Client: What surface of the target does this nanobody cover?

Consultant: A largely hydrophobic helix face, along with a neighbouring loop and strand, on a KTSC domain-containing protein from Agrilactobacillus composti. CDR3 lies mainly along the helix, while CDR1 reaches the loop, the strand and the helix's far end. Structures and outcomes alike are computed, with binding effects predicted from modelled interfaces and never measured.

Client: These are the sequences, each numbered sequentially, without an antibody numbering scheme.

Target: MIQLIELKLLSQSGNIVTYEFIVESEQRGQVQYNFESGQYRVEQQTITKYPTSYLVHLIAKLAEFSNLNQFPNSYTIAWY

Starting nanobody: QVQLQESGGGLVQAGGSLRLSCAASGRTHIVRAVGWFRQAPGKEREFVAAVNLREGTTYYADSVKGRFTISRDNAKNTVFLQMNSLKPEDTAVYYCAGSLIDEGYDNEEDYIYWGKGTQVTVSS

Structure prediction before any mutation:
């Protein structure tokens, strides 16, 4: 079964990008990612209702965006 | 993009010591935790020790507490596993792994980057 996180870019300022995320089309939250330090903050604990693999994929994708220096306005993270 | 390379494995007699190194390269500043895992032949891979790179907090499997110490250098590019009082049951391939999140330290599924492993053999 495919797991999903949908992303929408809310802002980018300095070294911090902020995305809204929707886990499994059910739970909304926001994440701030500092791509200079690797520090992140999840503003709502909705993602903690899911296995930690969801947080892993969320943060790994944001790190990938920063490595490519490209932050899409929307993106769907999907994995098996 | 983070690459990890283990070194320091080898053959040692029971009661002896070894020091493993995990050298990181690439975008190492985004790595938030490093863990050591091991896999003996015919067994599942198991957690050994981990360190949170921001706060320095360390975690150990019960089987290695008091004998193994995980540490890091000041530059944060290398993590060490000091293994003392080694036993034949410590024989395994040891892997270092890197995580981008601040939780799940003993769960291998939370680690994204993996080294190729280094063999440790403890003779009786």
């Amino acid at each position: 079964m495919i797991q999903l996180i949908e992303l929408k870019l809310l802002s980018q300022s300095g070294n911090i990008v902020t995305y809204e995320f929707i886990v499994e089309s059910e739970q909304r939250g926001q994440v701030q990612y500092n791509f200079e330090s690797g520090q992140y903050r999840v503003e709502q604990q909705t993602i903690t209702k899911y296995p930690t693999s969801y947080l892993v994929h969320l943060i790994a994708k944001l790190a990938e965006f920063s490595n490519l220096n490209q932050f899409p306005n929307s993106y769907t993270i999907a994995w098996y | 993009q983070v690459q990890l390379q283990e070194s320091g494995g080898g053959l040692v007699q029971a009661g002896g010591s070894l020091r493993l190194s995990c050298a990181a390269s690439g975008r190492t500043h985004i790595v938030r935790a490093v863990g050591w895992f091991r896999q003996a032949p015919g067994k599942e891979r198991e957690f050994v020790a981990a360190v949170n790179l921001r706060e320095g907090t360390t975690y150990y499997a019960d089987s290695v507490k008091g004998r193994f110490t995980i540490s890091r250098d000041n530059a944060k590019n290398t993590v060490f596993l000091q293994m003392n009082s080694l036993k034949p049951e410590d024989t395994a391939v040891y892997y270092c792994a890197g995580s981008l999140i601040d939780e799940g330290y003993d769960n291998e599924e939370d680690y994204i980057y993996w080294g190729k492993g280094t063999q440790v053999t403890v003779s009786s």

The first candidate is I101V. In CDR3, Ile101 sits against the target's Tyr40, Leu55, Val56 and Ile59. What happens?

Consultant: The replacement is predicted to weaken binding. Valine reaches the same residues but, being a carbon shorter, probably fills the space less well. Elsewhere, the binder's His29 gains contact with target Ser37, and its Asp110 loses a hydrogen bond to target Thr52.

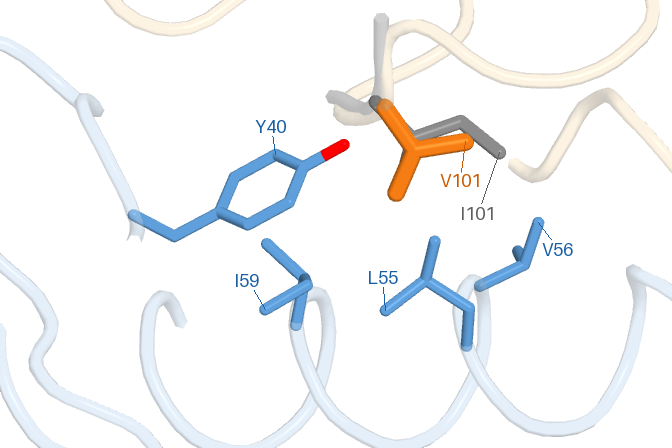
I101V is shown with target Tyr40, Leu55, Val56 and Ile59, with the old side chain gray, the new one orange and target residues blue. In every panel, a dashed line is a polar contact in that particular model; the discussion ignores those that don't recur across predictions.

Client: What about L100F? Leu100, also in CDR3, rests on Ile59 and Ala60 of the target helix.

Consultant: That candidate is far less likely to bind, by the model. No reliable pose emerges, so it is only an inference that a rigid aromatic ring fits this spot poorly.

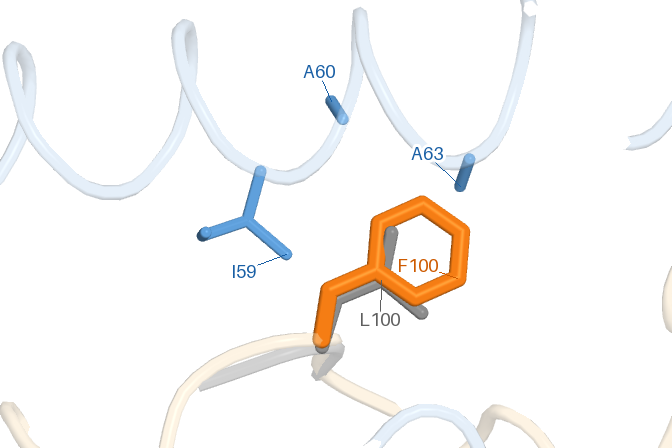
L100F is shown with target Ile59, Ala60 and Ala63.

Client: In CDR1, His29 leans against Glu36 in the target's loop. How does H29S fare?

Consultant: It is predicted to strengthen binding. Ser29 hydrogen-bonds to the backbone of Glu36, although the binder's Arg27 loses contact with target Asn67. A small hydroxyl side chain probably approaches the loop backbone more easily than a ring can. This becomes the best design so far.

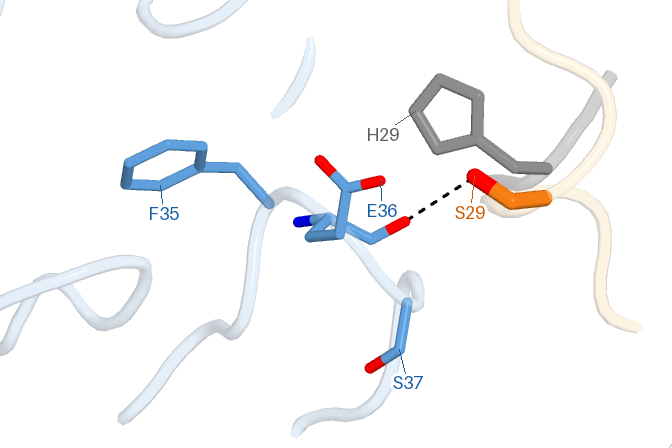
H29S is shown with target Phe35, Glu36 and Ser37.

Client: With Ser29 in place, what does I101V do at the contact with target Tyr40, Leu55, Val56 and Ile59?

Consultant: The replacement is predicted to be deleterious. Valine keeps those partners, presumably with a looser fit, and the binder's Asp110 trades its hydrogen bond to target Thr52 for simple contact. Isoleucine stays.

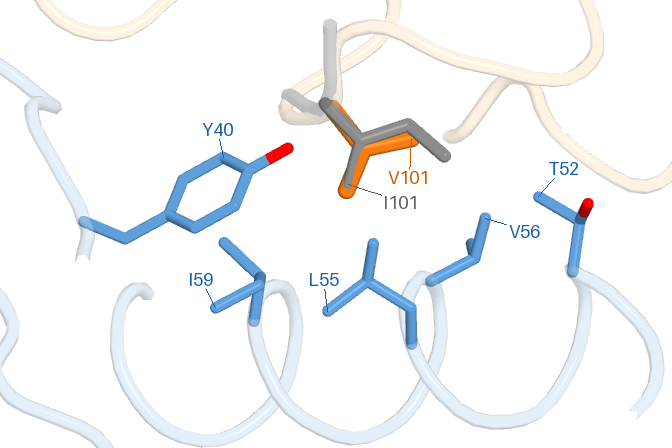
I101V is shown with target Tyr40, Thr52, Leu55, Val56 and Ile59.

Client: Gly104 in CDR3 has no steady contact with the target. What comes of G104D?

Consultant: It is predicted to diminish binding. Asp104 hydrogen-bonds to target Thr52, but the binder's Asp110 stops doing so, so one bond merely replaces another. The cost may lie in adding charge to an already acidic loop, or in losing glycine's backbone freedom.

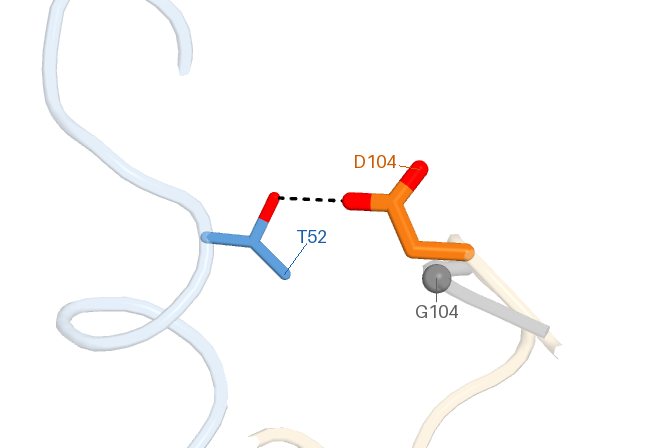
G104D is shown with target Thr52.

Client: And R32Q? At this stage Arg32, in CDR1, lies against Gly38 of the target strand.

Consultant: By the model, this candidate is more likely to bind. Gln32 hydrogen-bonds to the backbone of target Ser37 and Gly38. The binder's Arg54, in CDR2, also gains contact with target Gln39, and its Asp102 adds a hydrogen bond to target Tyr40. A shorter, neutral amide probably suits the exposed backbone and lets neighbours settle closer. The best design so far now carries H29S/R32Q.

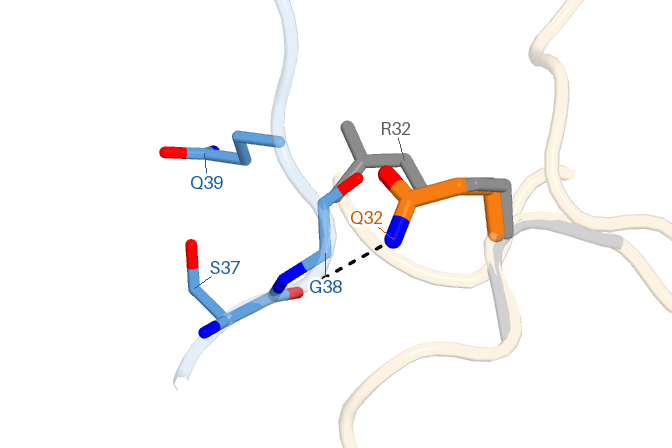
R32Q is shown with target Ser37, Gly38 and Gln39.

Client: On that background, how does I101V do? Ile101 still meets target Tyr40, Leu55, Val56 and Ile59.

Consultant: Here it is predicted to weaken binding sharply. Valine has the same partners and nothing else shifts, so the contacts don't explain the size of the drop. Underfilling the hydrophobic patch remains the likely cause.

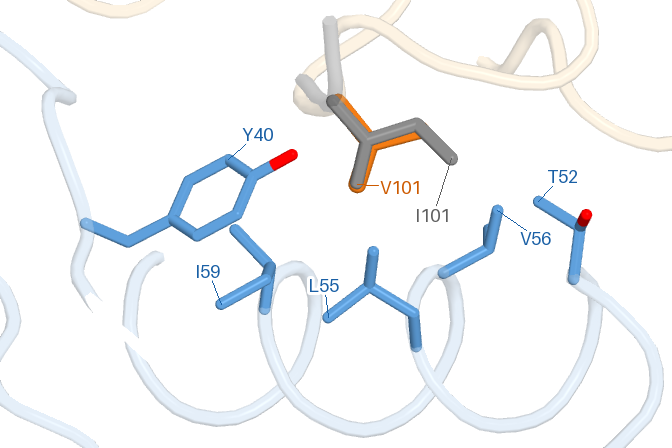
I101V is shown with target Tyr40, Thr52, Leu55, Val56 and Ile59.

Client: Ile112 in CDR3 touches Val56 and Ala60 on the target helix. What about I112V?

Consultant: That is predicted to be neutral. Val112 only grazes Val56 and no longer reaches Ala60, while the binder's Arg27 regains target Asn67. The position seems peripheral enough to tolerate trimming, but the replacement is not carried forward.

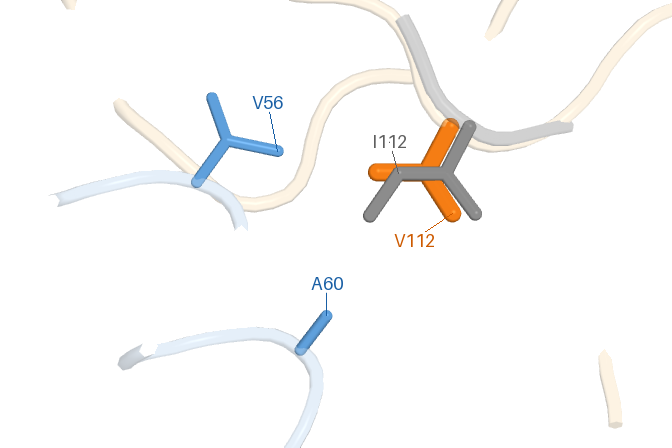
I112V is shown with target Val56 and Ala60.

Client: What does E103M do, given that Glu103 in CDR3 rests against target Leu55?

Consultant: Predicted binding is essentially unchanged. Methionine lies against Leu55 too, suggesting that the carbon stem of either side chain supplies the contact and the charge matters little. Glutamate is retained.

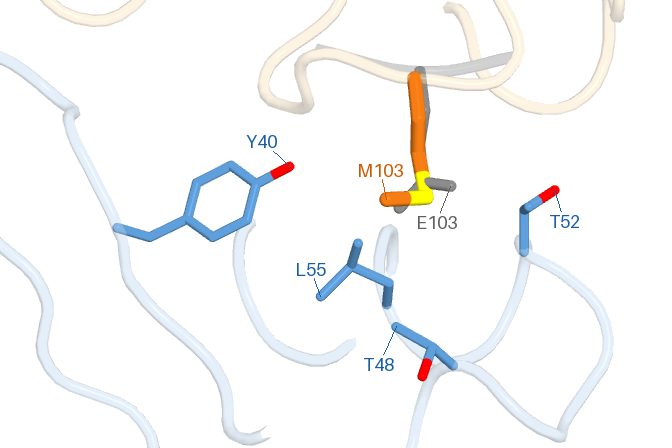
E103M is shown with target Tyr40, Thr48, Thr52 and Leu55.

Client: What is the outcome for I101R, where isoleucine contacts target Tyr40, Leu55, Val56 and Ile59?

Consultant: It is predicted to be strongly deleterious, and the model cannot place the binder with confidence. Arginine would presumably push a long, charged group into a hydrophobic patch that offers it no counter-charge.

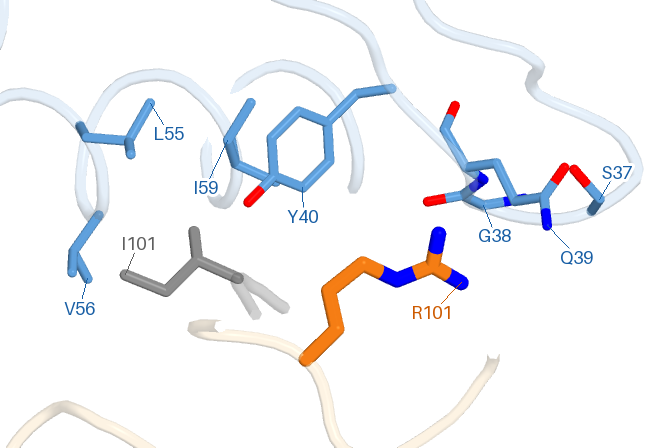
I101R is shown with target Ser37 through Tyr40, Leu55, Val56 and Ile59.

Client: The binder's Ser29 hydrogen-bonds to the backbone of target Glu36. How does S29Y compare?

Consultant: The model makes it much less likely to bind. Tyr29 lies against target Glu36 and Ser37 without that bond. The binder's Arg27 gains target Asn67 but loses its hydrogen bond to the Phe35 backbone. The binder's Ile30 also leaves target Gly38, and its Gln32 loses the bond to the Ser37 backbone. The ring probably props CDR1 away from the loop.

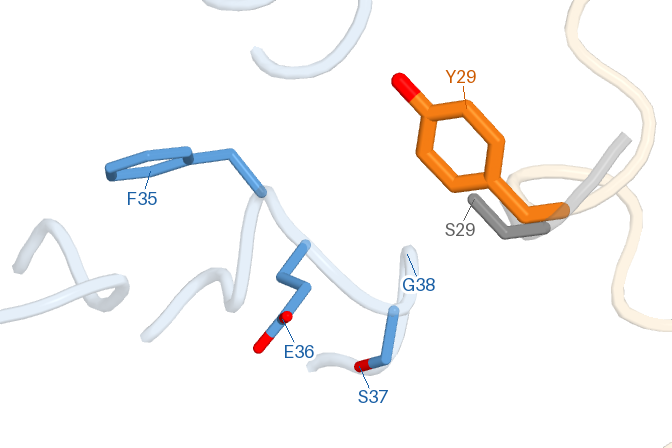
S29Y is shown with target Phe35, Glu36, Ser37 and Gly38.

Client: And L100Y, replacing the leucine that sits on target Ile59 and Ala60?

Consultant: A large weakening of binding is predicted. Tyr100 keeps both partners and extends to target Ala63, but the binder's Ile30 loses target Gly38. Together with phenylalanine, this suggests that an aromatic ring is too bulky here, even when it touches more of the helix.

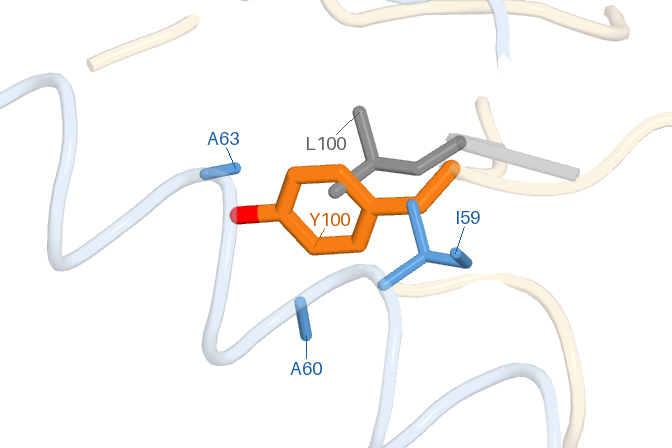
L100Y is shown with target Ile59, Ala60 and Ala63.

Client: The binder's Gln32 hydrogen-bonds to the backbone of target Ser37 and Gly38. What happens with Q32M?

Consultant: This replacement is predicted to diminish binding. Met32 only brushes Gly38. The binder's Arg54 loses target Gln39, and its Asp102 loses the added hydrogen bond to Tyr40. Methionine is about glutamine's size, so the missing amide is the likely reason.

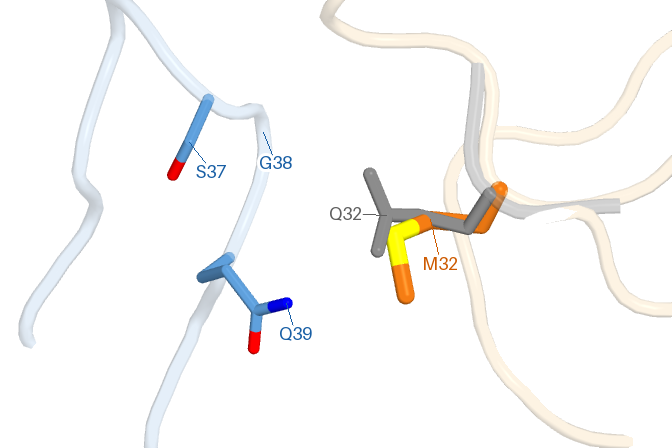
Q32M is shown with target Ser37, Gly38 and Gln39.

Client: How about S29F, at the serine bonded to the target's Glu36 backbone?

Consultant: It is less likely to bind, by the model. Phe29 lies against target Glu36 and Ser37, and the binder's Arg27, Ile30 and Gln32 shift as they do with tyrosine. Ring bulk again seems responsible, though the contacts don't explain why tyrosine costs more.

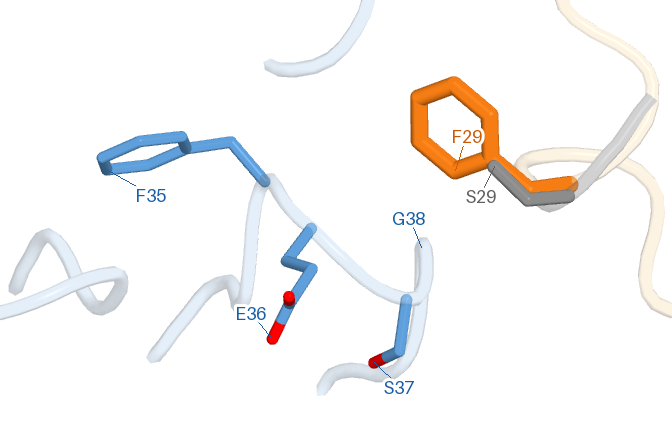
S29F is shown with target Phe35, Glu36, Ser37 and Gly38.

Client: In CDR3, Asp110 hydrogen-bonds to target Thr52 and touches Val56. What does D110T bring?

Consultant: It is predicted to boost binding. Thr110 only skims Thr52 and Val56, and the binder's Ile112 loses contact with Val56, so the contacts don't account for the gain. Removing a charge beside a hydrophobic surface may be worth more than the hydrogen bond. D110T joins the best design so far.

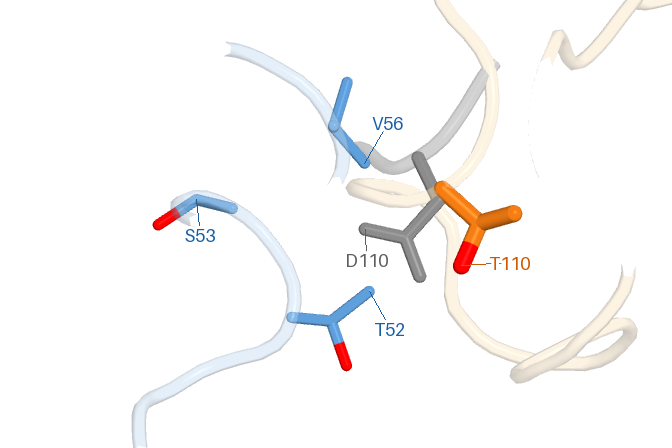
D110T is shown with target Thr52, Ser53 and Val56.

Client: What about I101L, at the isoleucine set against target Tyr40, Leu55, Val56 and Ile59?

Consultant: The predicted effect is neutral. Leu101 holds Leu55, Val56 and Ile59, though not Tyr40. Leucine matches isoleucine in size and valine does not, so hydrophobic volume appears to matter more than exact branching. Ile101 is kept.

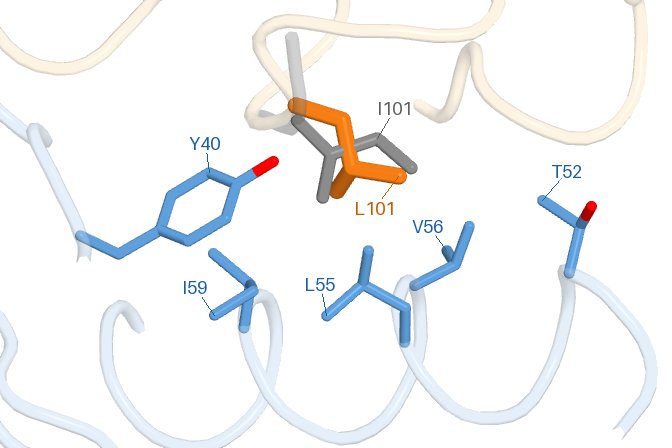
I101L is shown with target Tyr40, Thr52, Leu55, Val56 and Ile59.

Client: The binder's Thr110 lightly touches target Thr52 and Val56. How does T110S fare?

Consultant: It is about as likely to bind, by the model. Serine makes the same faint contacts, suggesting that threonine's methyl group adds little and either small, uncharged residue serves. Threonine remains.

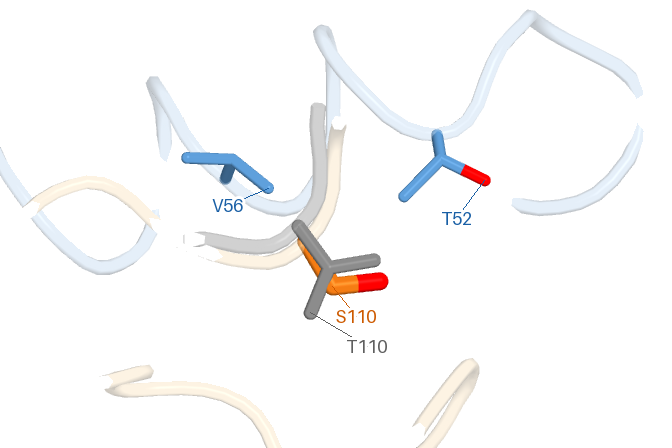
T110S is shown with target Thr52 and Val56.

Client: Which design is best overall?

Consultant: The one carrying H29S/R32Q/D110T. It is far more likely to bind than the starting nanobody, by the model, and its interface is predicted with confidence.

Its sequence is: QVQLQESGGGLVQAGGSLRLSCAASGRTSIVQAVGWFRQAPGKEREFVAAVNLREGTTYYADSVKGRFTISRDNAKNTVFLQMNSLKPEDTAVYYCAGSLIDEGYDNEETYIYWGKGTQVTVSS

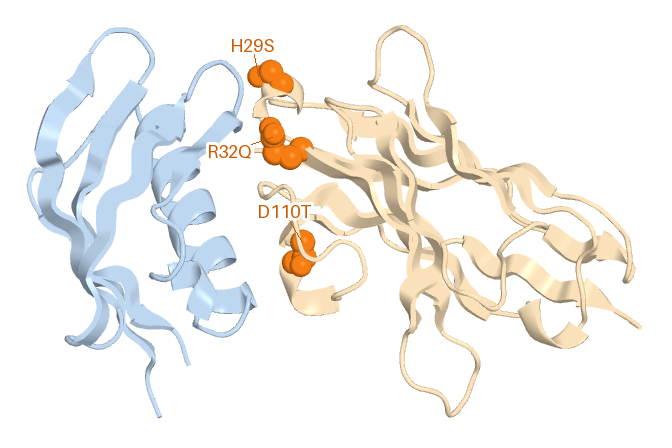
The whole final complex is shown with the target pale blue, the binder pale orange and the side chains that differ from the start as orange spheres.

Client: So what does this target want from a binder?

Consultant: On the helix, the predictions favor fitted aliphatic side chains: leucine at binder position 100 against target Ile59 and Ala60, and isoleucine or leucine at 101 against Leu55, Val56 and Ile59. Along the loop and strand, they favor neutral polar groups that hydrogen-bond to the target backbone, with serine at 29 for Glu36 and glutamine at 32 for Ser37.

Around these, the binder's Arg27 hydrogen-bonds to target Phe35, Ala63 and Ser66, its Asp102 to Tyr40 and its Asn107 to Thr52, while its Ile30 and Arg54 touch target Gly38 and Gln39, respectively. None of those binder residues is varied here, so their importance is inferred.

Binder position 110 does best with a small, uncharged residue, while 103 and 112 tolerate methionine and valine, respectively. The predictions argue against aromatic rings at 29 or 100, valine or arginine at 101, methionine or a return to arginine at 32, and aspartate at 104 or 110.